# A minibinder against an unannotated freshwater protein

The target is an unannotated protein from a freshwater metagenome, and the sequence used here may be just one of its domains.

Target sequence: MDEKTGAVIIGDAVLGDSVLHADGAPAFPPTYRFVEAYRASIRLLKGMNPTEVLTSHYPRYKGQDGIDFLDTSLAYTDLAERVALETITQAGGPITLAEIIEKCHDRLGPWENPAYTFLSYPLLGHLEVLEGYKKIKRGKNAQAIPTWSLA

Starting design, a 94-residue minibinder: SSYERLLEAIKKPDSLPAMLAVLFAVGKAPKDEAERLVDALVEGIRRFKKKLASMPVGERAKEDARYMILAFIGQLKNLSPESRARLERAAVEN

The two are predicted to dock like this:
């Protein structure tokens, strides 16, 4: 926390529900990779009760807007994890990461091809979490491409 | 030209973000240019995998690289299914 203003400098550590272009328009998905570490970092920052949140790609957030940004970022991880599991469930059999992205990107943000391919970062993270809780299992298809299905 | 710039860029990646940036850039190219790059992309993926194998990174990082490369290949809508399959084979082979 910056001691002069109660500000927290986060750079790219917290990514909201989209990485933004300089003009504020959505550029590509939030590219966190290790879900539990990402969640823990956000909760730590929120627990500092910052008066400002200083970022690399987002407006300078003040007061409640900074807390709301951190909350949006956490809520996005819950959304992504739920949508990943729903997508695999609805597939009814083994699917690849590319197939998961194709089936679910419109529920996760406003990006178009090829920008939504960056969902590979957070979705790999959530697949690991879901596999760790034994909700899904990893396999390979006939072309040796990794797949996921319900455990 | 954009084609020749991409052809040279395919040879350079020495990190996962750089390899993915190349695949992203090819995905934005006109279909005819992208198709002309497929042979170079196959070799570029193979070259990057050799570099990755020699890097001081864990097996999890190497697995992640393969998964992300496959996801990016699968989204190259400006390539034919046959061309995407060639790139996928390069990504999964030993």
């Amino acid at each position: 926390m910056d001691e002069k203003t109660g500000a927290v400098i986060i750079g790219d550590a917290v990514l909201g529900d989209s990485v933004l272009h300089a003009d504020g328009a959505p550029a590509f998905p939030p590219t966190y990779r290790f879900v539990e570490a990402y969640r823990a970092s956000i909760r730590l920052l929120k627990g500092m009760n910052p008066t400002e949140v200083l970022t690399s790609h987002y407006p300078r957030y003040k007061g409640q807007d900074g807390i709301d940004f951190l909350d949006t970022s956490l809520a996005y991880t819950d959304l992504a994890e739920r949508v990943a599991l729903e997508t695999i469930t609805q597939a009814g059999g083994p699917i690849t990461l590319a197939e998961i992205i194709e089936k679910c990107h419109d529920r996760l943000g406003p990006w178009e091809n090829p920008a939504y391919t960056f969902l590979s970062y957070p979705l790999l993270g959530h697949l690991e979490v879901l596999e760790g809780y034994k909700k899904i299992k990893r396999g390979k298809n006939a072309q040796a491409i990794p797949t996921w299905s319900l455990a | 030209s954009s084609y020749e710039r991409l052809l040279e860029a395919i040879k350079k990646p020495d990190s996962l973000p750089a390899m993915l940036a190349v695949l992203f850039a090819v995905g934005k190219a006109p279909k005819d240019e992208a198709e002309r790059l497929v042979d170079a992309l196959v070799e570029g993926i193979r070259r990057f995998k050799k570099k990755l194998a020699s890097m001081p990174v864990g097996e999890r990082a190497k697995e992640d690289a393969r998964y992300m490369i496959l996801a990016f290949i699968g989204q190259l809508k400006n390539l034919s299914p046959e061309s995407r399959a060639r790139l996928e084979r390069a990504a999964v082979e030993n």

The site is largely helical. It includes the target's L97 and A98, and a stretch from P114 to E128 that displays F118, Y121 and L124. Strands contribute R138 and A144 to P146, and loops add R33, F34 and N113. The binder faces this surface with helices 2, 4 and 5. All structures here, and all verdicts on whether a mutation helps or harms binding, come from computation rather than experiment.

## Aromatic contacts and the charged edge

The first variant, F24K/Y67F/A71V, is predicted to weaken binding greatly relative to the starting design. On helix 2, F24 lies against the target's P114 and F118, whereas lysine reaches only P114. On helix 4, F67 lacks the hydroxyl that hydrogen-bonds to target R138, and V71 extends beyond target L97 to A98, I101 and T117. Neighbouring binder residues lose nonpolar contacts. Lost aromatic packing and crowding are both plausible causes.

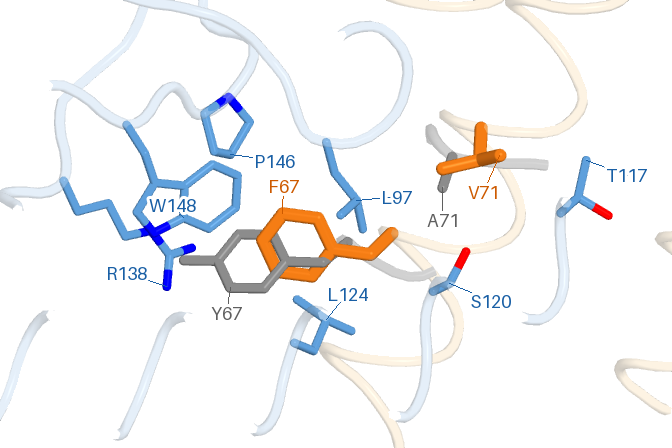
Y67F and A71V near target L97, T117, L124 and R138, with old side chains gray, new ones orange and target residues blue. Throughout, dashed lines are the polar contacts of just the one model drawn; the discussion ignores those that don't recur across predictions.

F24Y leaves computed binding about the same. Tyrosine preserves the helix 2 contacts with target P114 and F118 and adds A115, suggesting that either aromatic ring suits this patch.

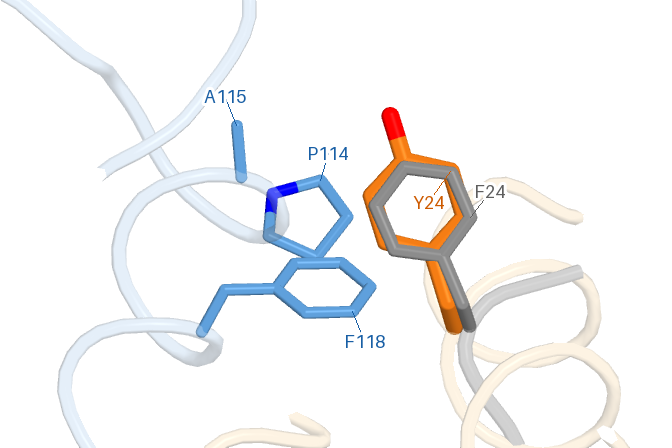
F24Y beside target P114, A115 and F118.

R60K, on helix 4, also scores about level with the starting design. Lysine gives up arginine's contact with target F34 but retains the salt bridge to E128, still near the like charge of R33. The F34 contact appears dispensable.

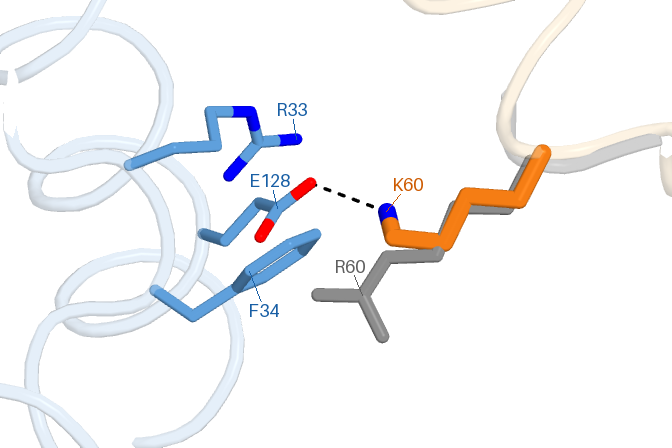
R60K with target R33, F34 and E128.

## Helix 4 and its neighbours

F24K/L70Y/Q75E brings a large predicted loss. Lysine again covers only part of the ring's patch, this time target F118. On helix 4, Y70 stays against target I145, but binder E88 loses that contact. Q75 hydrogen-bonds to target N113 and the A98 backbone; glutamate trades these side-chain bonds for one to Y116 and brings negative charge near E102. Any of these changes could contribute.

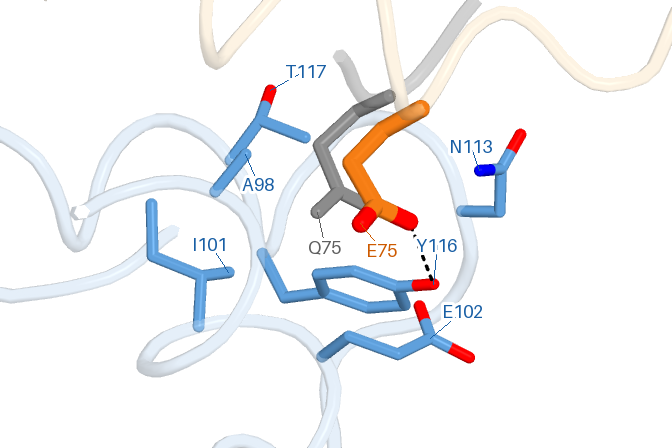
Q75E among target A98, E102, N113, Y116 and T117.

With Y67D, computed binding holds steady. The helix 4 tyrosine rests against target L124, R138 and P146 and hydrogen-bonds to R138. Aspartate keeps L124 and forms a salt bridge with R138, which may compensate for the missing ring.

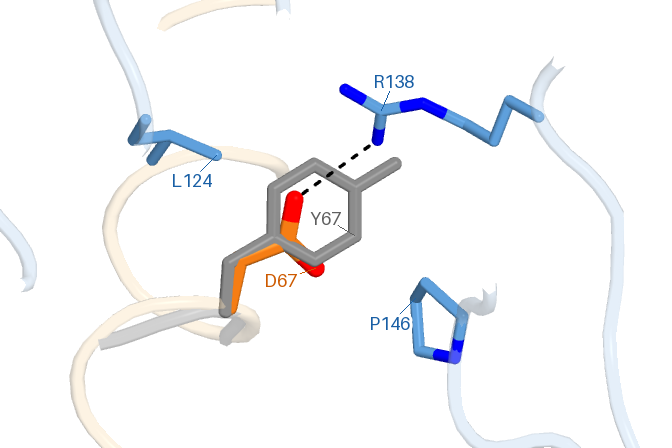
Y67D with target L124, R138 and P146.

M68L/Q75V/V92F makes no clear difference to predicted binding. On helix 4, leucine preserves methionine's contacts with target Y121 and L124 and adds S120. V75 replaces side-chain hydrogen bonds with nonpolar contacts to target A98 and I101. On helix 5, F92 meets target P146 instead of A144 and I145. Hydrophobic replacements seem acceptable here, although gains and losses could cancel.

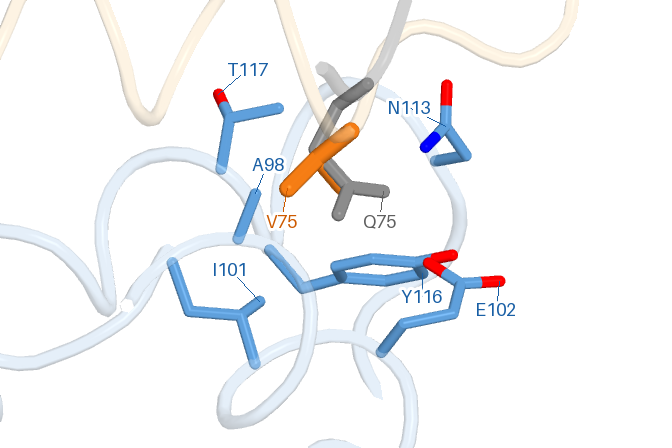
Q75V among target A98, I101, N113 and T117.

Y67H/K77M/E88S scores far below the starting design. The variant cannot be placed reliably on the target, so its contacts are unknown. The mutations replace the tyrosine bonded to target R138, the loop lysine paired with E102, and the helix 5 glutamate lying against I145. Which matters most is unresolved.

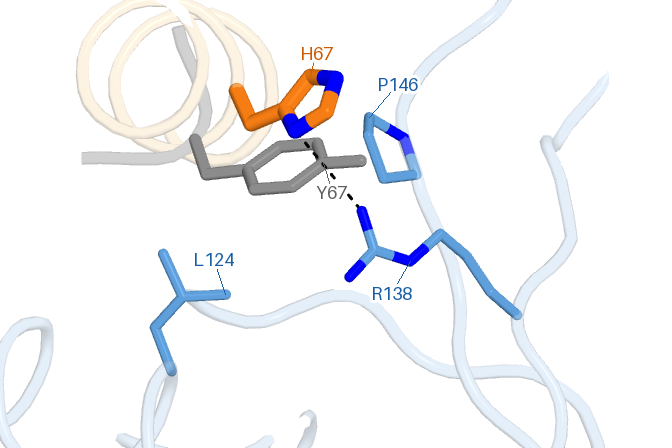
Y67H shown with target L124, R138 and P146.

## The strand around target I145

V92A is predicted to weaken binding. Valine on helix 5 covers target A144 and I145, while alanine only grazes Q143 and A144. Since phenylalanine was tolerated in combination, the likely problem is too little nonpolar surface reaching the strand.

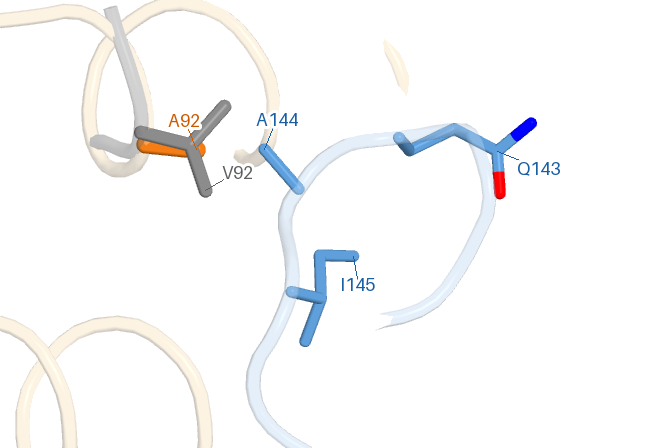
V92A beside target Q143, A144 and I145.

With L70F, computed binding goes down sharply. The helix 4 ring touches target I145, as leucine does, but binder Y67, E88 and V92 lose their contacts with L124, I145 and A144, respectively. The variant containing L70Y showed similar losses, suggesting that an aromatic ring here pushes its neighbours off the target.

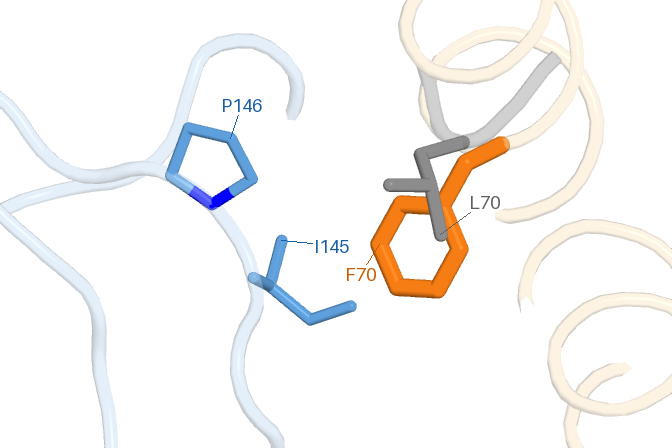
L70F next to target I145 and P146.

## The face from target A98 to L124

K28M/M68F/F72W leaves predicted binding essentially unchanged. On helix 2, methionine touches target P114 just as lysine does. On helix 4, F68 retains target Y121 and L124 and adds S120, while W72 retains T117 and F118 and hydrogen-bonds to S120. This region seems to have room for larger rings, with no net benefit in this combination.

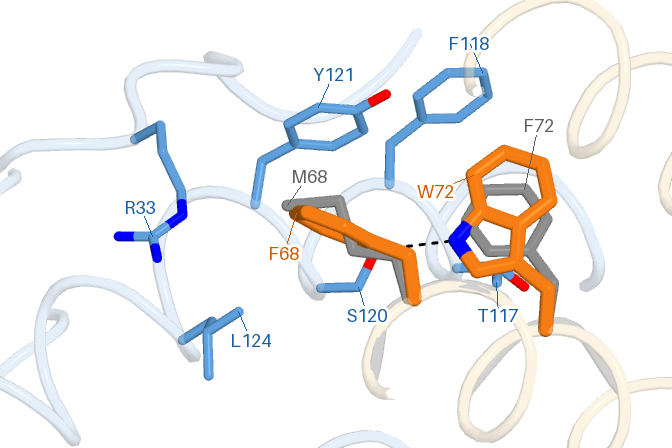
M68F and F72W against target T117, F118, S120, Y121 and L124.

M68N/Q75F/E88H gives a predicted loss. N68 hydrogen-bonds to target S120 but abandons Y121 and L124. F75 spreads across target A98, I101, E102, Y116 and T117 without glutamine's hydrogen bonds, and binder K77 loses its salt bridge to E102. H88 still meets target I145. Both lost packing at 68 and excess bulk at 75 could explain the result.

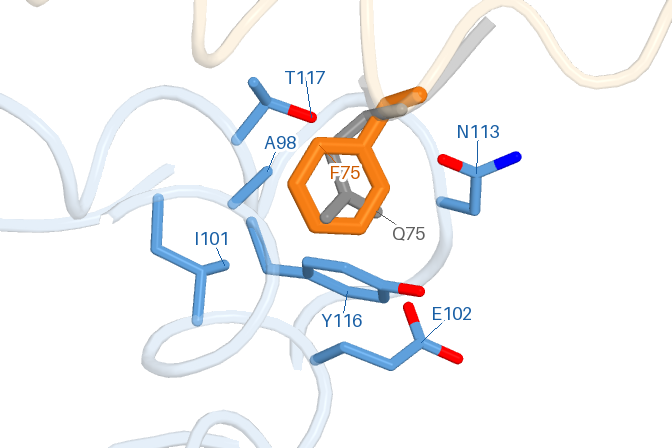
Q75F among target A98, I101, E102, Y116 and T117.

Q75N is predicted to strengthen binding and becomes the best design so far. The shorter amide keeps the hydrogen bond to the target's A98 backbone and lies against A98 and T117. Its backbone still bonds to target N113, although the side-chain bond is lost. A snugger fit at this end of helix 4 is plausible, but the contacts do not fully explain the gain.

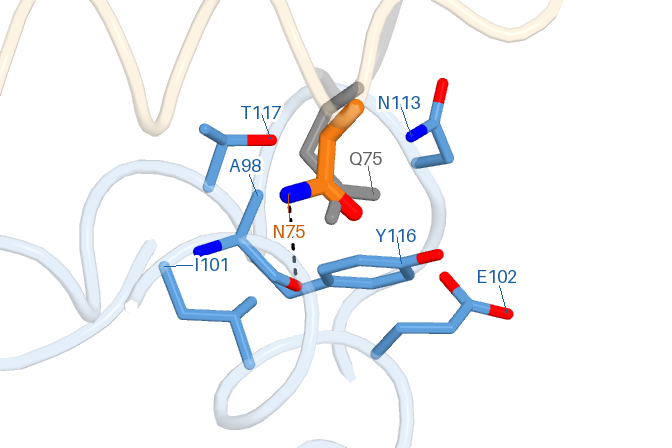
Q75N among target A98, N113 and T117.

## Around target R33, P114 and R138

Added to the Q75N design, D64N has little effect on computed binding. Aspartate on helix 4 forms a salt bridge with target R33 but sits near the negative E128. Asparagine hydrogen-bonds to R33 instead, so reduced attraction may be offset by reduced repulsion.

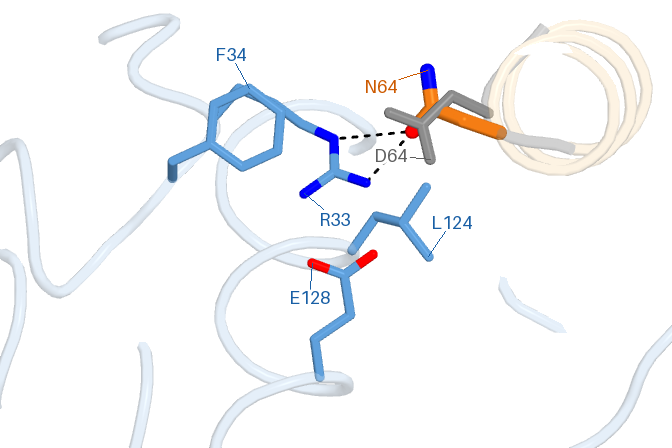
D64N with target R33 and E128.

K28N/G74A/E88Q scores below the best design so far. N28 still touches target P114, and A74 on helix 4, like glycine, only brushes A98. Q88 draws back from target I145, and binder N75 loses its hydrogen bond to the A98 backbone. These losses may outweigh a new salt bridge between binder E63 and target R138.

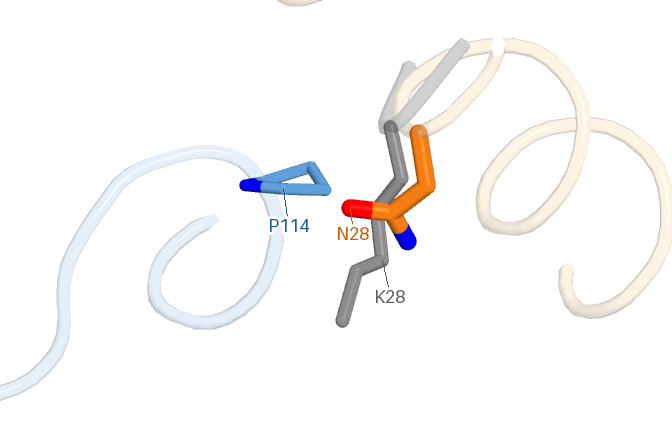
K28N beside target P114.

K28G is predicted to weaken binding. Glycine loses lysine's contact with target P114 and may also make helix 2 less stable. Methionine was tolerated here in combination, so a side chain that reaches the proline probably matters more than positive charge.

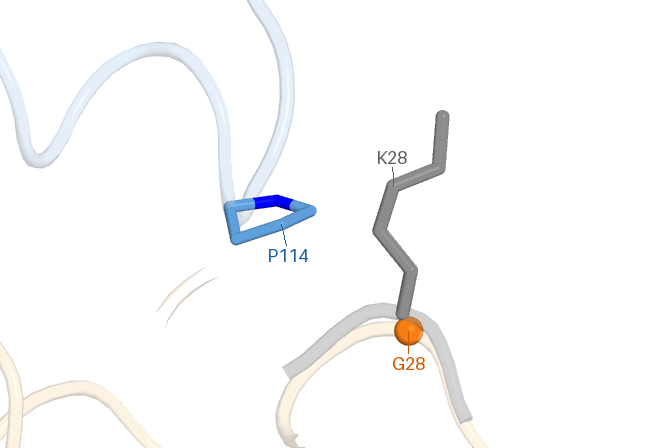
K28G beside target P114.

For P17Y/Y67D/M68D, computed binding falls far below that of the Q75N design, and no dependable bound arrangement emerges. P17, on helix 2, originally just skims target Y121. Since Y67D alone was neutral in the starting design, suspicion falls on the other mutations or the combination. M68D in particular would put a charge where methionine covers target Y121 and L124.

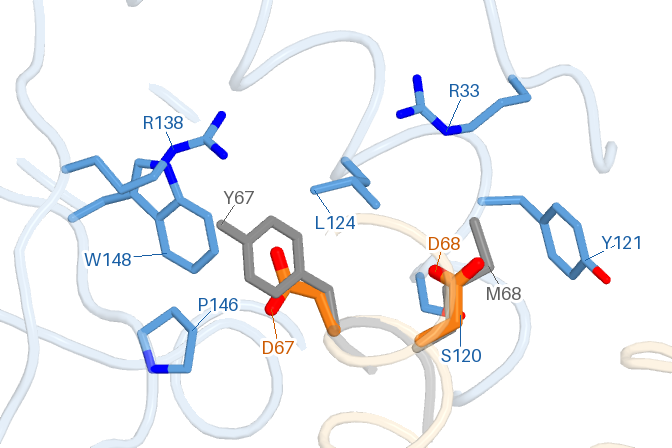
Y67D and M68D, with the variant overlaid on the earlier design's pose, near target S120, Y121, L124 and R138.

P17W/R60Q/D64E scores about the same as the best design so far. Tryptophan reaches target F118 and Y121, improving on proline's marginal contact. Q60 gives up the salt bridge to target E128 but also escapes the like charge of R33, while E64 maintains a salt bridge to R33. The added packing and altered charges may balance.

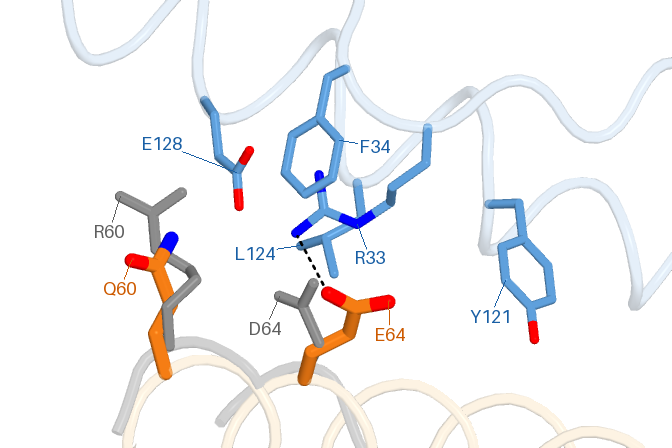
R60Q and D64E with target R33, F34 and E128.

G27M/E63R/Y67D yields a predicted gain over the Q75N design and is carried forward. On helix 2, methionine reaches target P114 and T117, where glycine made hardly any contact. On helix 4, R63 lies against target R138 despite their like charges, closer than glutamate did, and D67 forms a salt bridge with R138. Binder N75 shifts its side-chain hydrogen bond from target A98 to N113. The methionine may fill a gap and the aspartate may ease repulsion between the arginines, but neither contribution is isolated.

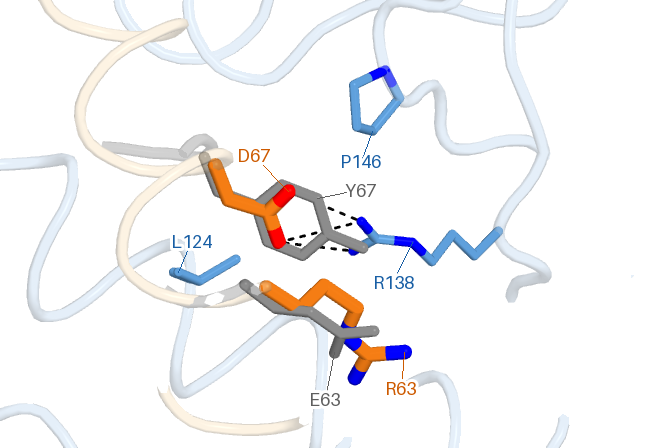
E63R and Y67D with target L124, R138 and P146.

## What the target wants from a binder

The best design overall carries G27M/E63R/Y67D/Q75N. It scores far above the starting design, and its interface is predicted with confidence.

Final design: SSYERLLEAIKKPDSLPAMLAVLFAVMKAPKDEAERLVDALVEGIRRFKKKLASMPVGERAKRDARDMILAFIGNLKNLSPESRARLERAAVEN

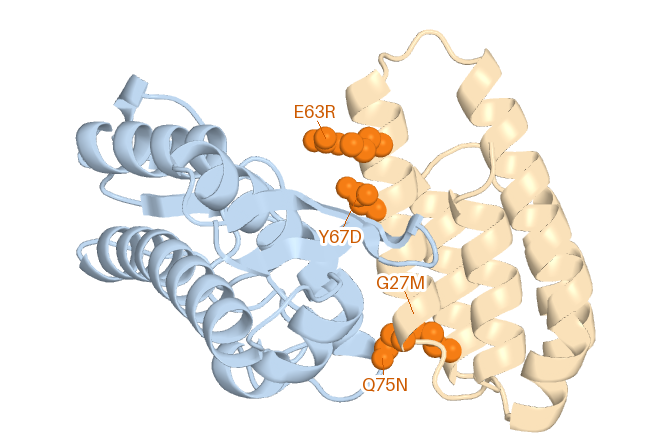
The final complex, with the target pale blue, the binder pale orange and side chains that differ from the start as orange spheres.

The predictions favor a hydrophobic centre: aromatic rings at binder positions 24 and 72 against target F118, and a sizeable nonpolar residue at 68 over target Y121 and L124. Target P114 is best met by a long side chain at binder position 28, joined in the final design by M27. At the target's I145 strand, the preference is for leucine at binder position 70 and more bulk than alanine at 92.

Among polar positions, the predictions favor the compact amide of binder N75 near target N113 and T117, and either tyrosine or aspartate at 67 as a partner for target R138. Binder positions 60 and 64, facing target E128 and R33, tolerate several polar side chains.

The clearest changes to avoid, each a predicted loss on its own, are phenylalanine at binder position 70, alanine at 92 and glycine at 28. Lysine at 24, asparagine or aspartate at 68, glutamate or phenylalanine at 75, and replacements for E88 also warrant caution, although they appear only in unfavorable combinations and their separate effects are unknown.